Mutations in an antibody Fv designed against a VOC domain-containing protein

The antibody Fv covered a patch of strands and loops on the target, a VOC domain-containing protein, where aromatic and aliphatic side chains lay among acidic and other polar ones. All structures and binding effects described here were predicted by computation, and none was measured in a laboratory.

Target sequence: MERVNGIGGYFLRASDPDALSAWYQDRLGVDTTEGVWRQEAGPTVVAAFEAETDYFGERADGFGRQQTMLNFRVDDLDAMLEQLQAAEADVDDEIQEMEGIGRFGWVTDPEGNRIELWEPAPETLGDPDAEG

Starting Fv: VH: EVKLLESGGGLVQPGGSLKLSCAASGFSKYRTWLNWVRQAPGKGLEWIGEIHMVFNLQNYTPSLKDKFIISRDNAKNTLYLQMIKVRSEDTALYYCVRLDYGYKNHLSWGQGTLVTVSA VL: QAVVTQESALTTSPGETVTLTCRSSTGAIGNGSSLNWVQEKPDHLFTGLIGGTTSRKPGVPARFSGSLIGDKAALTITGAQTEDEAIYFCALSYNKLLVFGGGTKLTVL

Backbone model:
């Protein structure tokens, strides 16, 4: 049976596509200057959430809702959040830790999409030196 | 609809083994830990351990590590508790409990399954 | 390691405000830990009430609230009702463990 091998792309609607692309490049380091971003290896989670979830952001009365949420791996969550705050990005105040899995933070892009930032624990990366 | 339904309880002799199941559906497994908790007759609640179904990580109450094995079958949305060399003290209601890190760390409880260890 | 302590029993009357408390042997609650409140009704029916120390689970009556008071967590029932007669447990999520208190039996006349 044929199967997919990985996520080959993700596409966003934007009022200003060039500005949004630049934001992802400048704020998150998603390098699209050659058209194709080549991500570093690591675990990828694909999960479905219940329809009533507010994990992708608060549901606003009468407004559209985010249907998916990107999770980006980072090496240093604190450093990433600090540079996003310095750039006046819309950074969520909460940092959440799930021991053995990693640390999590959130930022909202200029189009209102909530993004999860994940610093994986060594155990989740499969690091042979990891002690959880 | 969030559902947690335990099964597999019953009468077991001391020294025997028993495998409990929890059908866990209606919610994302990504931001949750699924837990086994028991309550012996007339006693309080005792946490046995937890599993993250996506990452397949387990944590246990240290004194219970050799008595129980927590596992899962993601294709069946099912969590298991393998009980090893049971003793009369293991007589209890056993509950499947969801800890939801994606929503304010709320707990959701199943109805429990009764294990009776009797000679 | 962590021991979570609760009042063993409290008595209240319909319409009164009652506060149950939960204390951890590891220090003040809220510093790297998360606390839940759970209600046990006959016949061993468990319902989560409060998560994340203060967050009321959807569907839980508004008379239930969670807070911090000093170094303890608190469950307050504002305007207790006869159906609130139950055993209430707190559960502390700490250092890869979930630790339950001993439970508080609440009697409502």
């Amino acid at each position: 049976m044929e199967r997919v091998n990985g996520i080959g792309g993700y596409f966003l609607r934007a009022s200003d596509p060039d500005a949004l692309s630049a934001w992802y490049q400048d704020r998150l380091g998603v390098d699209t200057t050659e058209g194709v971003w080549r991500q570093e290896a690591g675990p990828t989670v694909v999960a479905a959430f219940e329809a009533e979830t507010d994990y992708f952001g608060e549901r606003a009365d009468g407004f559209g809702r985010q249907q998916t949420m990107l999770n980006f791996r980072v090496d240093d969550l604190d450093a990433m959040l600090e540079q996003l705050q310095a750039a006046e990005a819309d950074v969520d105040d909460e940092i959440q830790e799930m021991e053995g899995i990693g640390r999590f933070g959130w930022v909202t892009d200029p189009e209102g999409n909530r993004i999860e930032l994940w610093e994986p624990a060594p155990e989740t990366l499969g690091d042979p030196d990891a002690e959880g | 609809e969030v559902k947690l339904l335990e099964s597999g309880g019953g009468l077991v002799q001391p020294g025997g083994s028993l495998k409990l199941s929890c059908a866990a559906s209606g919610f994302s497994k990504y931001r949750t830990w699924l837990n086994w908790v028991r309550q012996a007759p007339g006693k309080g609640l005792e946490w046995i351990g937890e599993i993250h179904m996506v990452f397949n990580l387990q944590n246990y109450t240290p004194s219970l590590k050799d008595k129980f094995i927590i596992s899962r079958d993601n294709a069946k949305n099912t969590l298991y508790l393998q009980m090893i060399k049971v003793r009369s003290e293991d007589t209890a209601l056993y509950y499947c409990v969801r800890l939801d890190y994606g929503y304010k760390n709320h707990l959701s409880w199943g109805q429990g399954t009764l294990v009776t260890v009797s000679a | 390691q962590a021991v979570v302590t609760q009042e063993s029993a409290l008595t209240t009357s319909p319409g009164e405000t009652v506060t149950l408390t939960c204390r951890s042997s590891t220090g003040a609650i809220g510093n790297g830990s998360s606390l839940n409140w759970v209600q046990e009704k006959p016949d061993h029916l468990f319902t989560g009430l409060i998560g994340g120390t203060t967050s009321r689970k959807p569907g839980v009556p508004a008379r239930f609230s969670g807070s911090l008071i000093g170094d303890k967590a608190a469950l307050t029932i504002t305007g207790a009702q006869t159906e609130d007669e139950a055993i209430y447990f707190c559960a502390l999520s700490y250092n890869k463990l979930l630790v339950f208190g001993g439970g508080t039996k609440l009697t409502v006349l």

Numbering runs sequentially along each chain, without an antibody numbering scheme. Binder residues are marked VH or VL, and unmarked residues belong to the target. Each mutant was compared with the parent sequence, meaning the leading design at that point, and its mutations were carried forward only where stated.

The first mutant, VL Gly32Asn, left predicted affinity essentially unchanged. Neither the glycine nor the asparagine at this CDR-L1 position was in stable contact with the target.

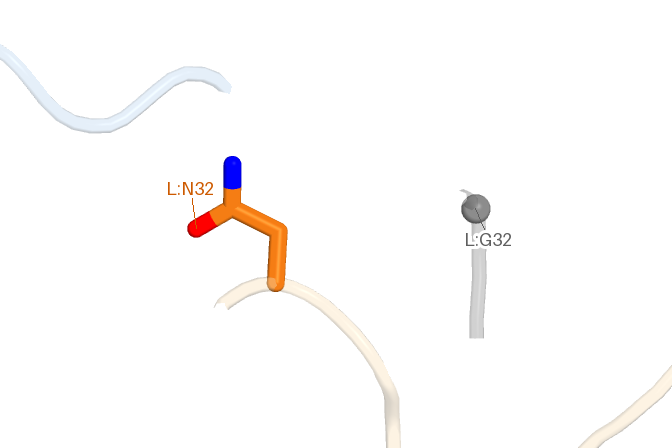
VL Gly32Asn, with the old binder overlaid on the new pose, the old residue gray and the new one orange; target residues, blue in the close-ups, are too distant to appear here. Dashes in these pictures mark polar contacts in a single prediction; the discussion ignores those that don't recur across predictions.

With VH Arg31Ile, predicted affinity decreased. The CDR-H1 arginine had rested against Phe49 and Tyr55 and hydrogen-bonded to Tyr55 and Gln96. Isoleucine still touched both rings but could not form those bonds, suggesting that the site favored a polar tip on a long side chain.

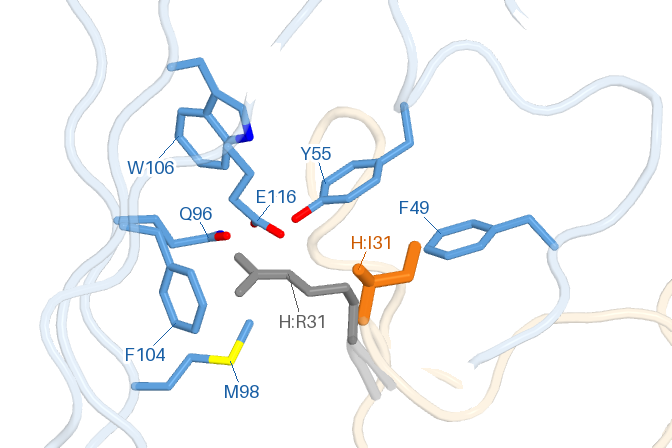
VH Arg31Ile near Phe49, Tyr55 and Gln96.

VH Leu57Gln made little difference to predicted affinity. Glutamine lay against Gly100 and Ile101 in CDR-H2, as leucine had. The salt bridges from VH Arg98 to Glu50 and VL Lys96 to Glu99 disappeared, as did the contact of VH His52 with Ile101, without an evident penalty.

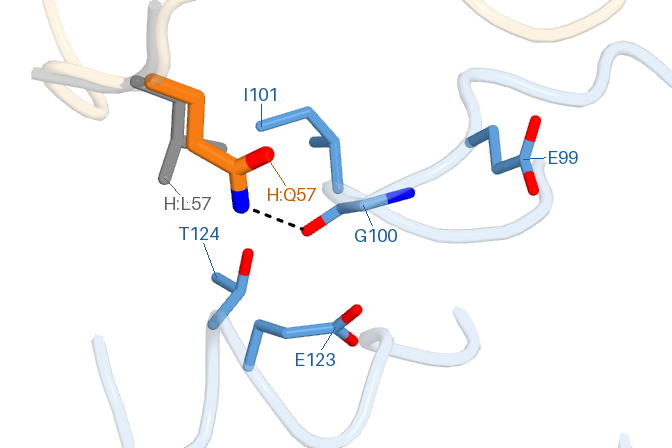
VH Leu57Gln beside Gly100 and Ile101.

VH Val54Phe was a poorer predicted binder. Both side chains touched Val45, but in the mutant VH Phe55 lost Val45, VH His52 lost Ile101, and both met Met98. VH Tyr30 also lost its hydrogen bond to Asn71. The bulkier ring may have shifted its CDR-H2 neighbors into a less favorable fit.

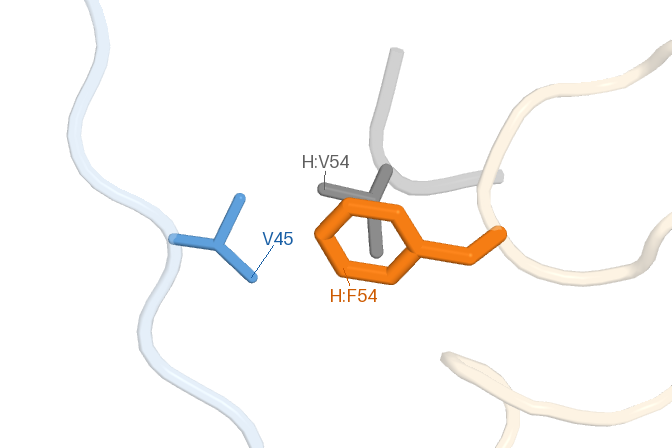
VH Val54Phe next to Val45.

Predicted affinity fell sharply with VH Phe55Val. The phenylalanine had sat among Val45, Ile101, Trp118 and Thr124, a largely hydrophobic cluster. The mutant could not be placed reliably on the target, possibly because valine was too short to span that site.

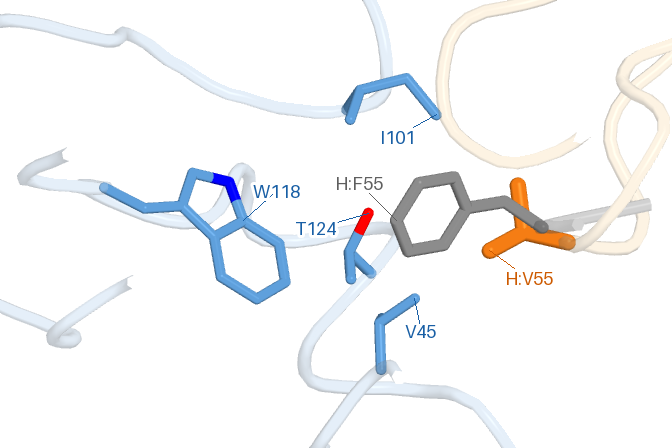
VH Phe55Val with Val45, Ile101, Trp118 and Thr124.

The double mutant VH Arg31Tyr and VH Val54Ala was a much poorer predicted binder. It replaced the arginine that bonded to Tyr55 and Gln96 and shortened the side chain touching Val45. Its binding orientation was uncertain, and the effects of the two mutations could not be separated.

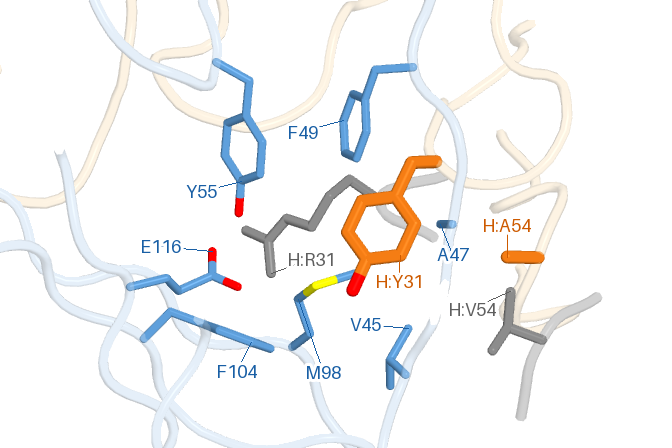
VH Arg31Tyr and VH Val54Ala near Val45, Phe49 and Tyr55.

VH Phe55Met caused a large decrease in predicted affinity, and no dependable model of the complex emerged. Methionine is long and hydrophobic, but its flexible chain probably could not supply the broad face that phenylalanine had presented to Ile101 and Trp118.

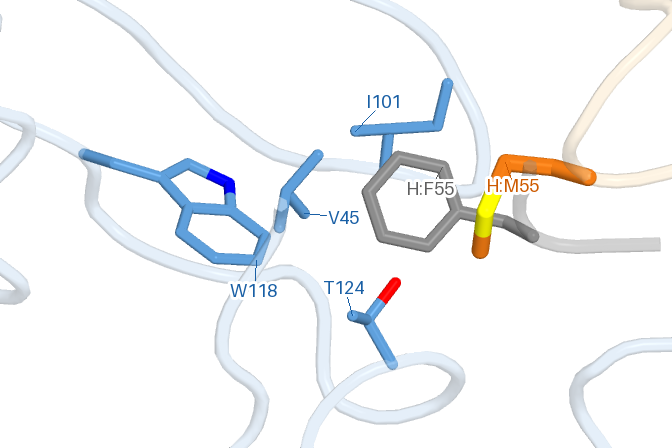
VH Phe55Met with Val45, Ile101, Trp118 and Thr124.

With VH Tyr30Asp, predicted affinity fell steeply. This CDR-H1 tyrosine had contacted Val45, Ala47 and Phe49 and hydrogen-bonded to Asn71 and Glu116. The mutant's placement was unresolved, but removing a ring from hydrophobic surroundings and introducing negative charge near Glu116 were both plausible causes.

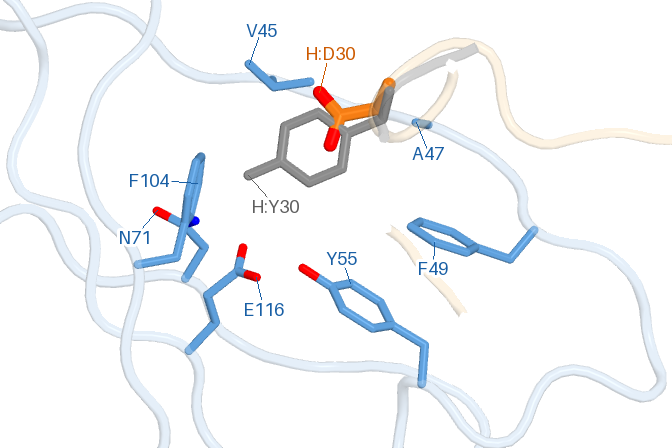
VH Tyr30Asp near Val45, Phe49, Asn71 and Glu116.

VH Phe55Leu was a far poorer predicted binder, with no trustworthy placement on the target. Leucine retained hydrophobicity and much of the bulk, so the site beside Trp118 seemed to favor the size and flat shape of the ring itself.

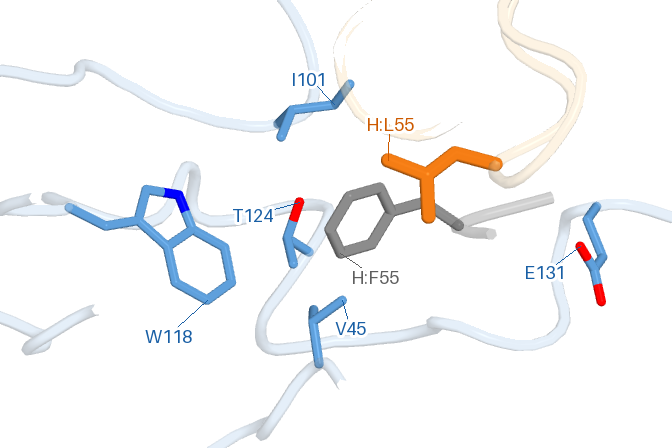
VH Phe55Leu with Val45, Ile101, Trp118 and Thr124.

VH Tyr30Phe together with VH Gly102Ala increased predicted affinity. Without the hydroxyl, VH Phe30 lacked the bonds to Asn71 and Glu116. It kept Val45 and exchanged Ala47 and Phe49 for Phe104 and Trp118, aromatic neighbors suited to a nonpolar ring. In CDR-H3, glycine had only grazed Asp54 and Tyr55, whereas alanine settled against Tyr55. Among other shifts, framework residue VH Arg72 gained a salt bridge to Asp129 and VL Lys96 lost its bridge to Glu99. Closer nonpolar contact may explain the gain, although neither mutation was tested alone. Both entered the parent sequence.

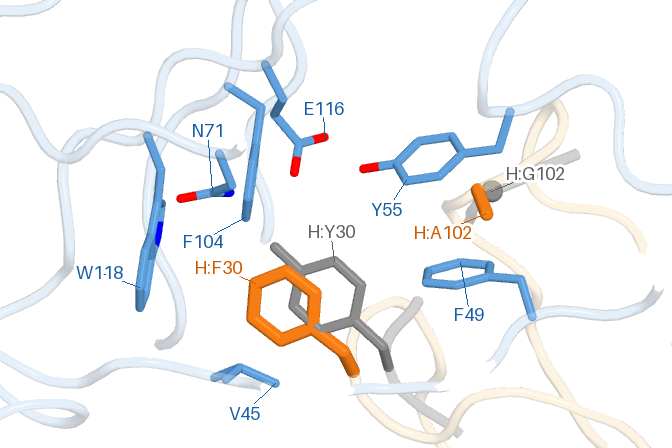
VH Tyr30Phe and VH Gly102Ala with Val45, Tyr55, Phe104 and Trp118.

Predicted affinity held about level with VH Tyr101Ala. The CDR-H3 tyrosine had touched Met98 and made a backbone hydrogen bond to Gln96, and alanine kept only the Met98 contact. VH Trp33 now also reached Met98, while VH Arg31 lost Met98 and Phe49. The ring appeared dispensable.

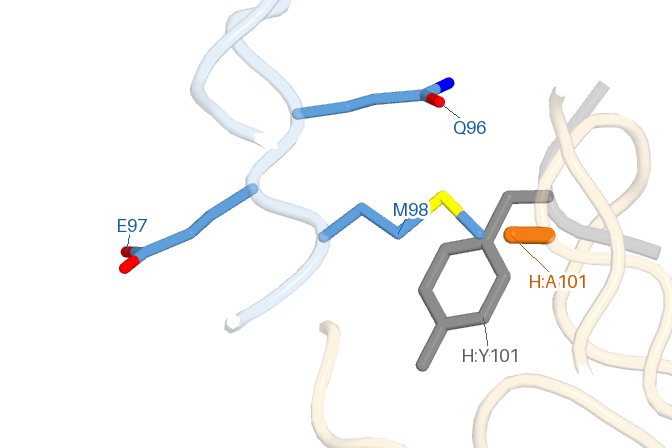
VH Tyr101Ala beside Gln96, Glu97 and Met98.

VH Tyr103His was a better predicted binder. Tyrosine had made only glancing contact with Asp54, while histidine hydrogen-bonded to Thr53. The smaller polar ring probably suited this polar loop better, even though VH Arg31 lost contact with Phe49. The mutation joined the parent sequence.

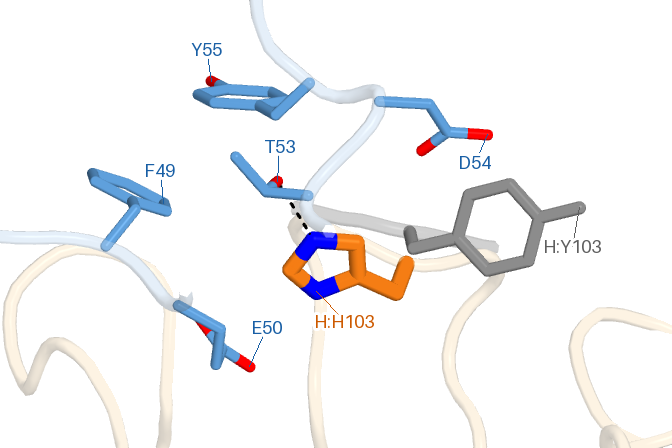
VH Tyr103His near Glu50, Thr53 and Asp54.

Combining VH Asn56Phe with the reversion VH Ala102Gly decreased predicted affinity greatly. The CDR-H2 asparagine had lain against Pro128 and hydrogen-bonded to its backbone, but phenylalanine, which cannot make that bond, found no lasting partner. Glycine merely brushed Tyr55, and VH His103 lost its bond to Thr53. Either mutation, or both, could have been responsible.

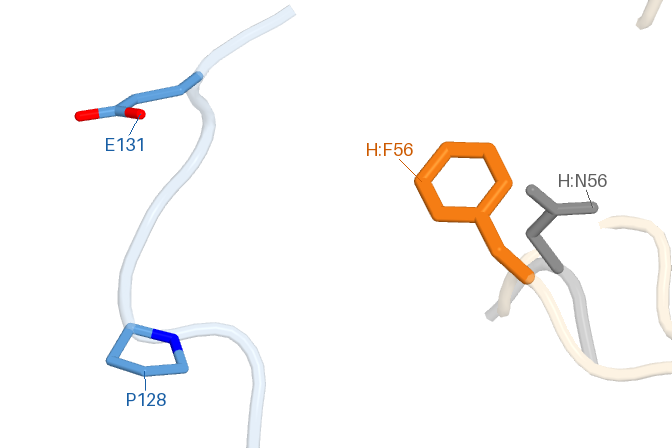
VH Asn56Phe near Pro128 and Glu131.

VH Phe55Gln produced a large fall in predicted affinity. Glutamine still reached Ile101 and Thr124 but missed Val45 and Trp118. VH Asn56 also lost its hold on Pro128, and VL Lys96 lost a salt bridge to Glu123. Taken with the valine, methionine and leucine mutants, this suggested that the aromatic ring filled the hydrophobic site and helped position CDR-H2.

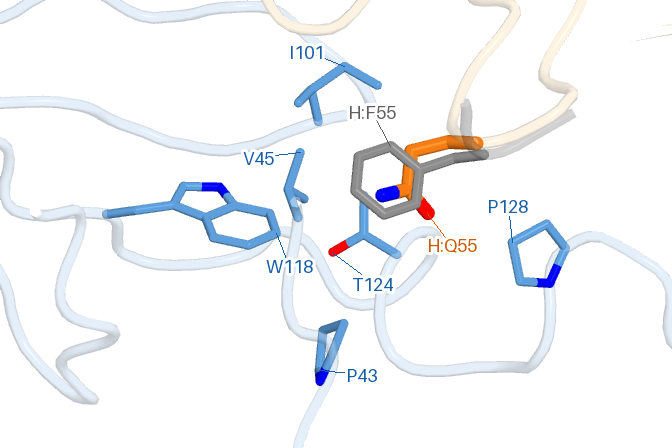
VH Phe55Gln with Val45, Ile101, Trp118 and Thr124.

Predicted affinity rose with VH Arg31Lys. In the parent sequence, arginine hydrogen-bonded to Tyr55 and Gln96 and lay along Tyr55, Met98 and Phe104. Lysine preserved all of this and added a salt bridge to Glu116, the likely source of the gain. Its compact amino group may have fitted beside the carboxylate better than the broad guanidinium. This mutant became the parent sequence.

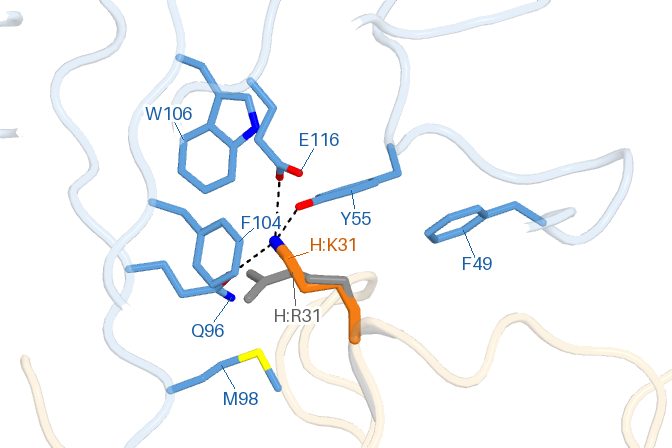
VH Arg31Lys with Tyr55, Gln96, Met98, Phe104 and Glu116.

VH Lys31Pro with VH Tyr101His gave a much poorer predicted binder. Proline touched only Phe49, giving up the lysine's salt bridge, hydrogen bonds and nonpolar contacts. Histidine kept Met98 but lost Gln96, while VH Phe30 lost Trp118 and VH Asn56 lost its bond to Pro128. Since VH position 101 had tolerated alanine, proline was the likelier cause, though this pair could not establish that.

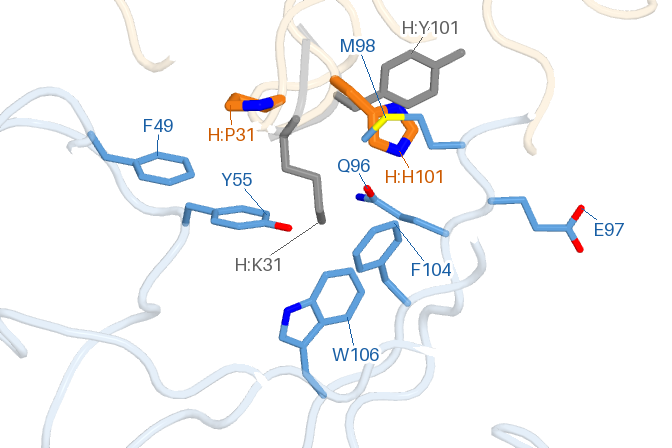
VH Lys31Pro and VH Tyr101His near Phe49, Tyr55, Gln96 and Met98.

For VH Ser28Met with VH Arg98His, predicted affinity decreased. In CDR-H1, methionine kept the serine's contact with Phe49 and added Ala47, but the backbone hydrogen bond to Ala48 was lost. In CDR-H3, histidine made no persistent contact where arginine had formed a salt bridge to Glu50. VH Asp100 no longer lay near the like charge of Glu50, yet this apparently did not offset the losses. The share due to each mutation remained unknown.

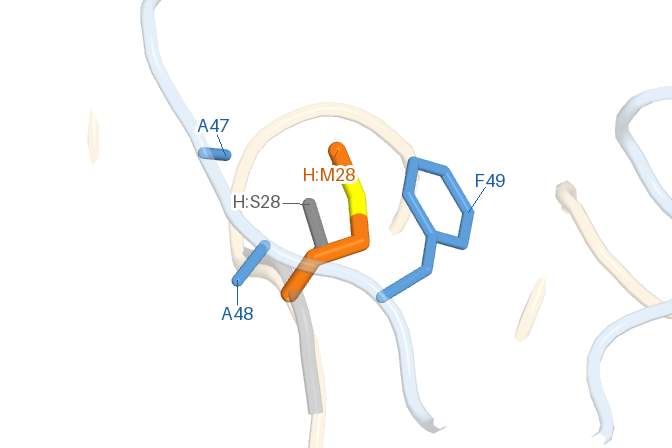
VH Ser28Met beside Ala47, Ala48 and Phe49.

The best design overall carried VH Tyr30Phe, VH Arg31Lys, VH Gly102Ala and VH Tyr103His, with VL unchanged. It was a far better predicted binder than the starting Fv, and its interface was modelled with confidence.

Final Fv: VH: EVKLLESGGGLVQPGGSLKLSCAASGFSKFKTWLNWVRQAPGKGLEWIGEIHMVFNLQNYTPSLKDKFIISRDNAKNTLYLQMIKVRSEDTALYYCVRLDYAHKNHLSWGQGTLVTVSA VL: QAVVTQESALTTSPGETVTLTCRSSTGAIGNGSSLNWVQEKPDHLFTGLIGGTTSRKPGVPARFSGSLIGDKAALTITGAQTEDEAIYFCALSYNKLLVFGGGTKLTVL

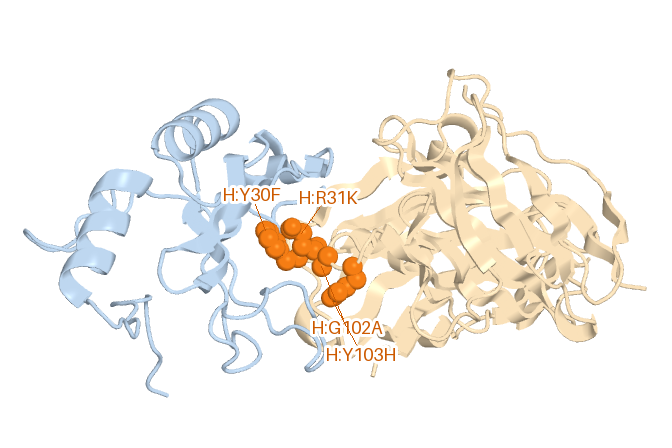
The final complex, with the target pale blue, the binder pale orange and the side chains that differ from the start as orange spheres.

The predictions favored an interface carried mainly by VH, with aromatic rings on the target's hydrophobic surface: VH Phe55 against Ile101, Trp118 and Thr124, and VH Phe30 against Val45, Phe104 and Trp118. At VH position 31 they favored a long, positively charged side chain, preferably lysine, reaching Tyr55, Gln96 and Glu116. At VH position 103 they favored histidine, which bonded to Thr53. With less certainty, because these positions changed only in paired mutations, they supported a small nonpolar VH Ala102 against Tyr55, VH Asn56 bonded to the Pro128 backbone, and keeping VH Ser28 and VH Arg98 by Ala48 and Glu50. VL position 32 and VH positions 57 and 101 tolerated the single substitutions tried. The predictions argued against a nonaromatic residue at VH position 55, an acidic one at VH 30, a purely nonpolar one at VH 31 and a bulky ring at VH 54.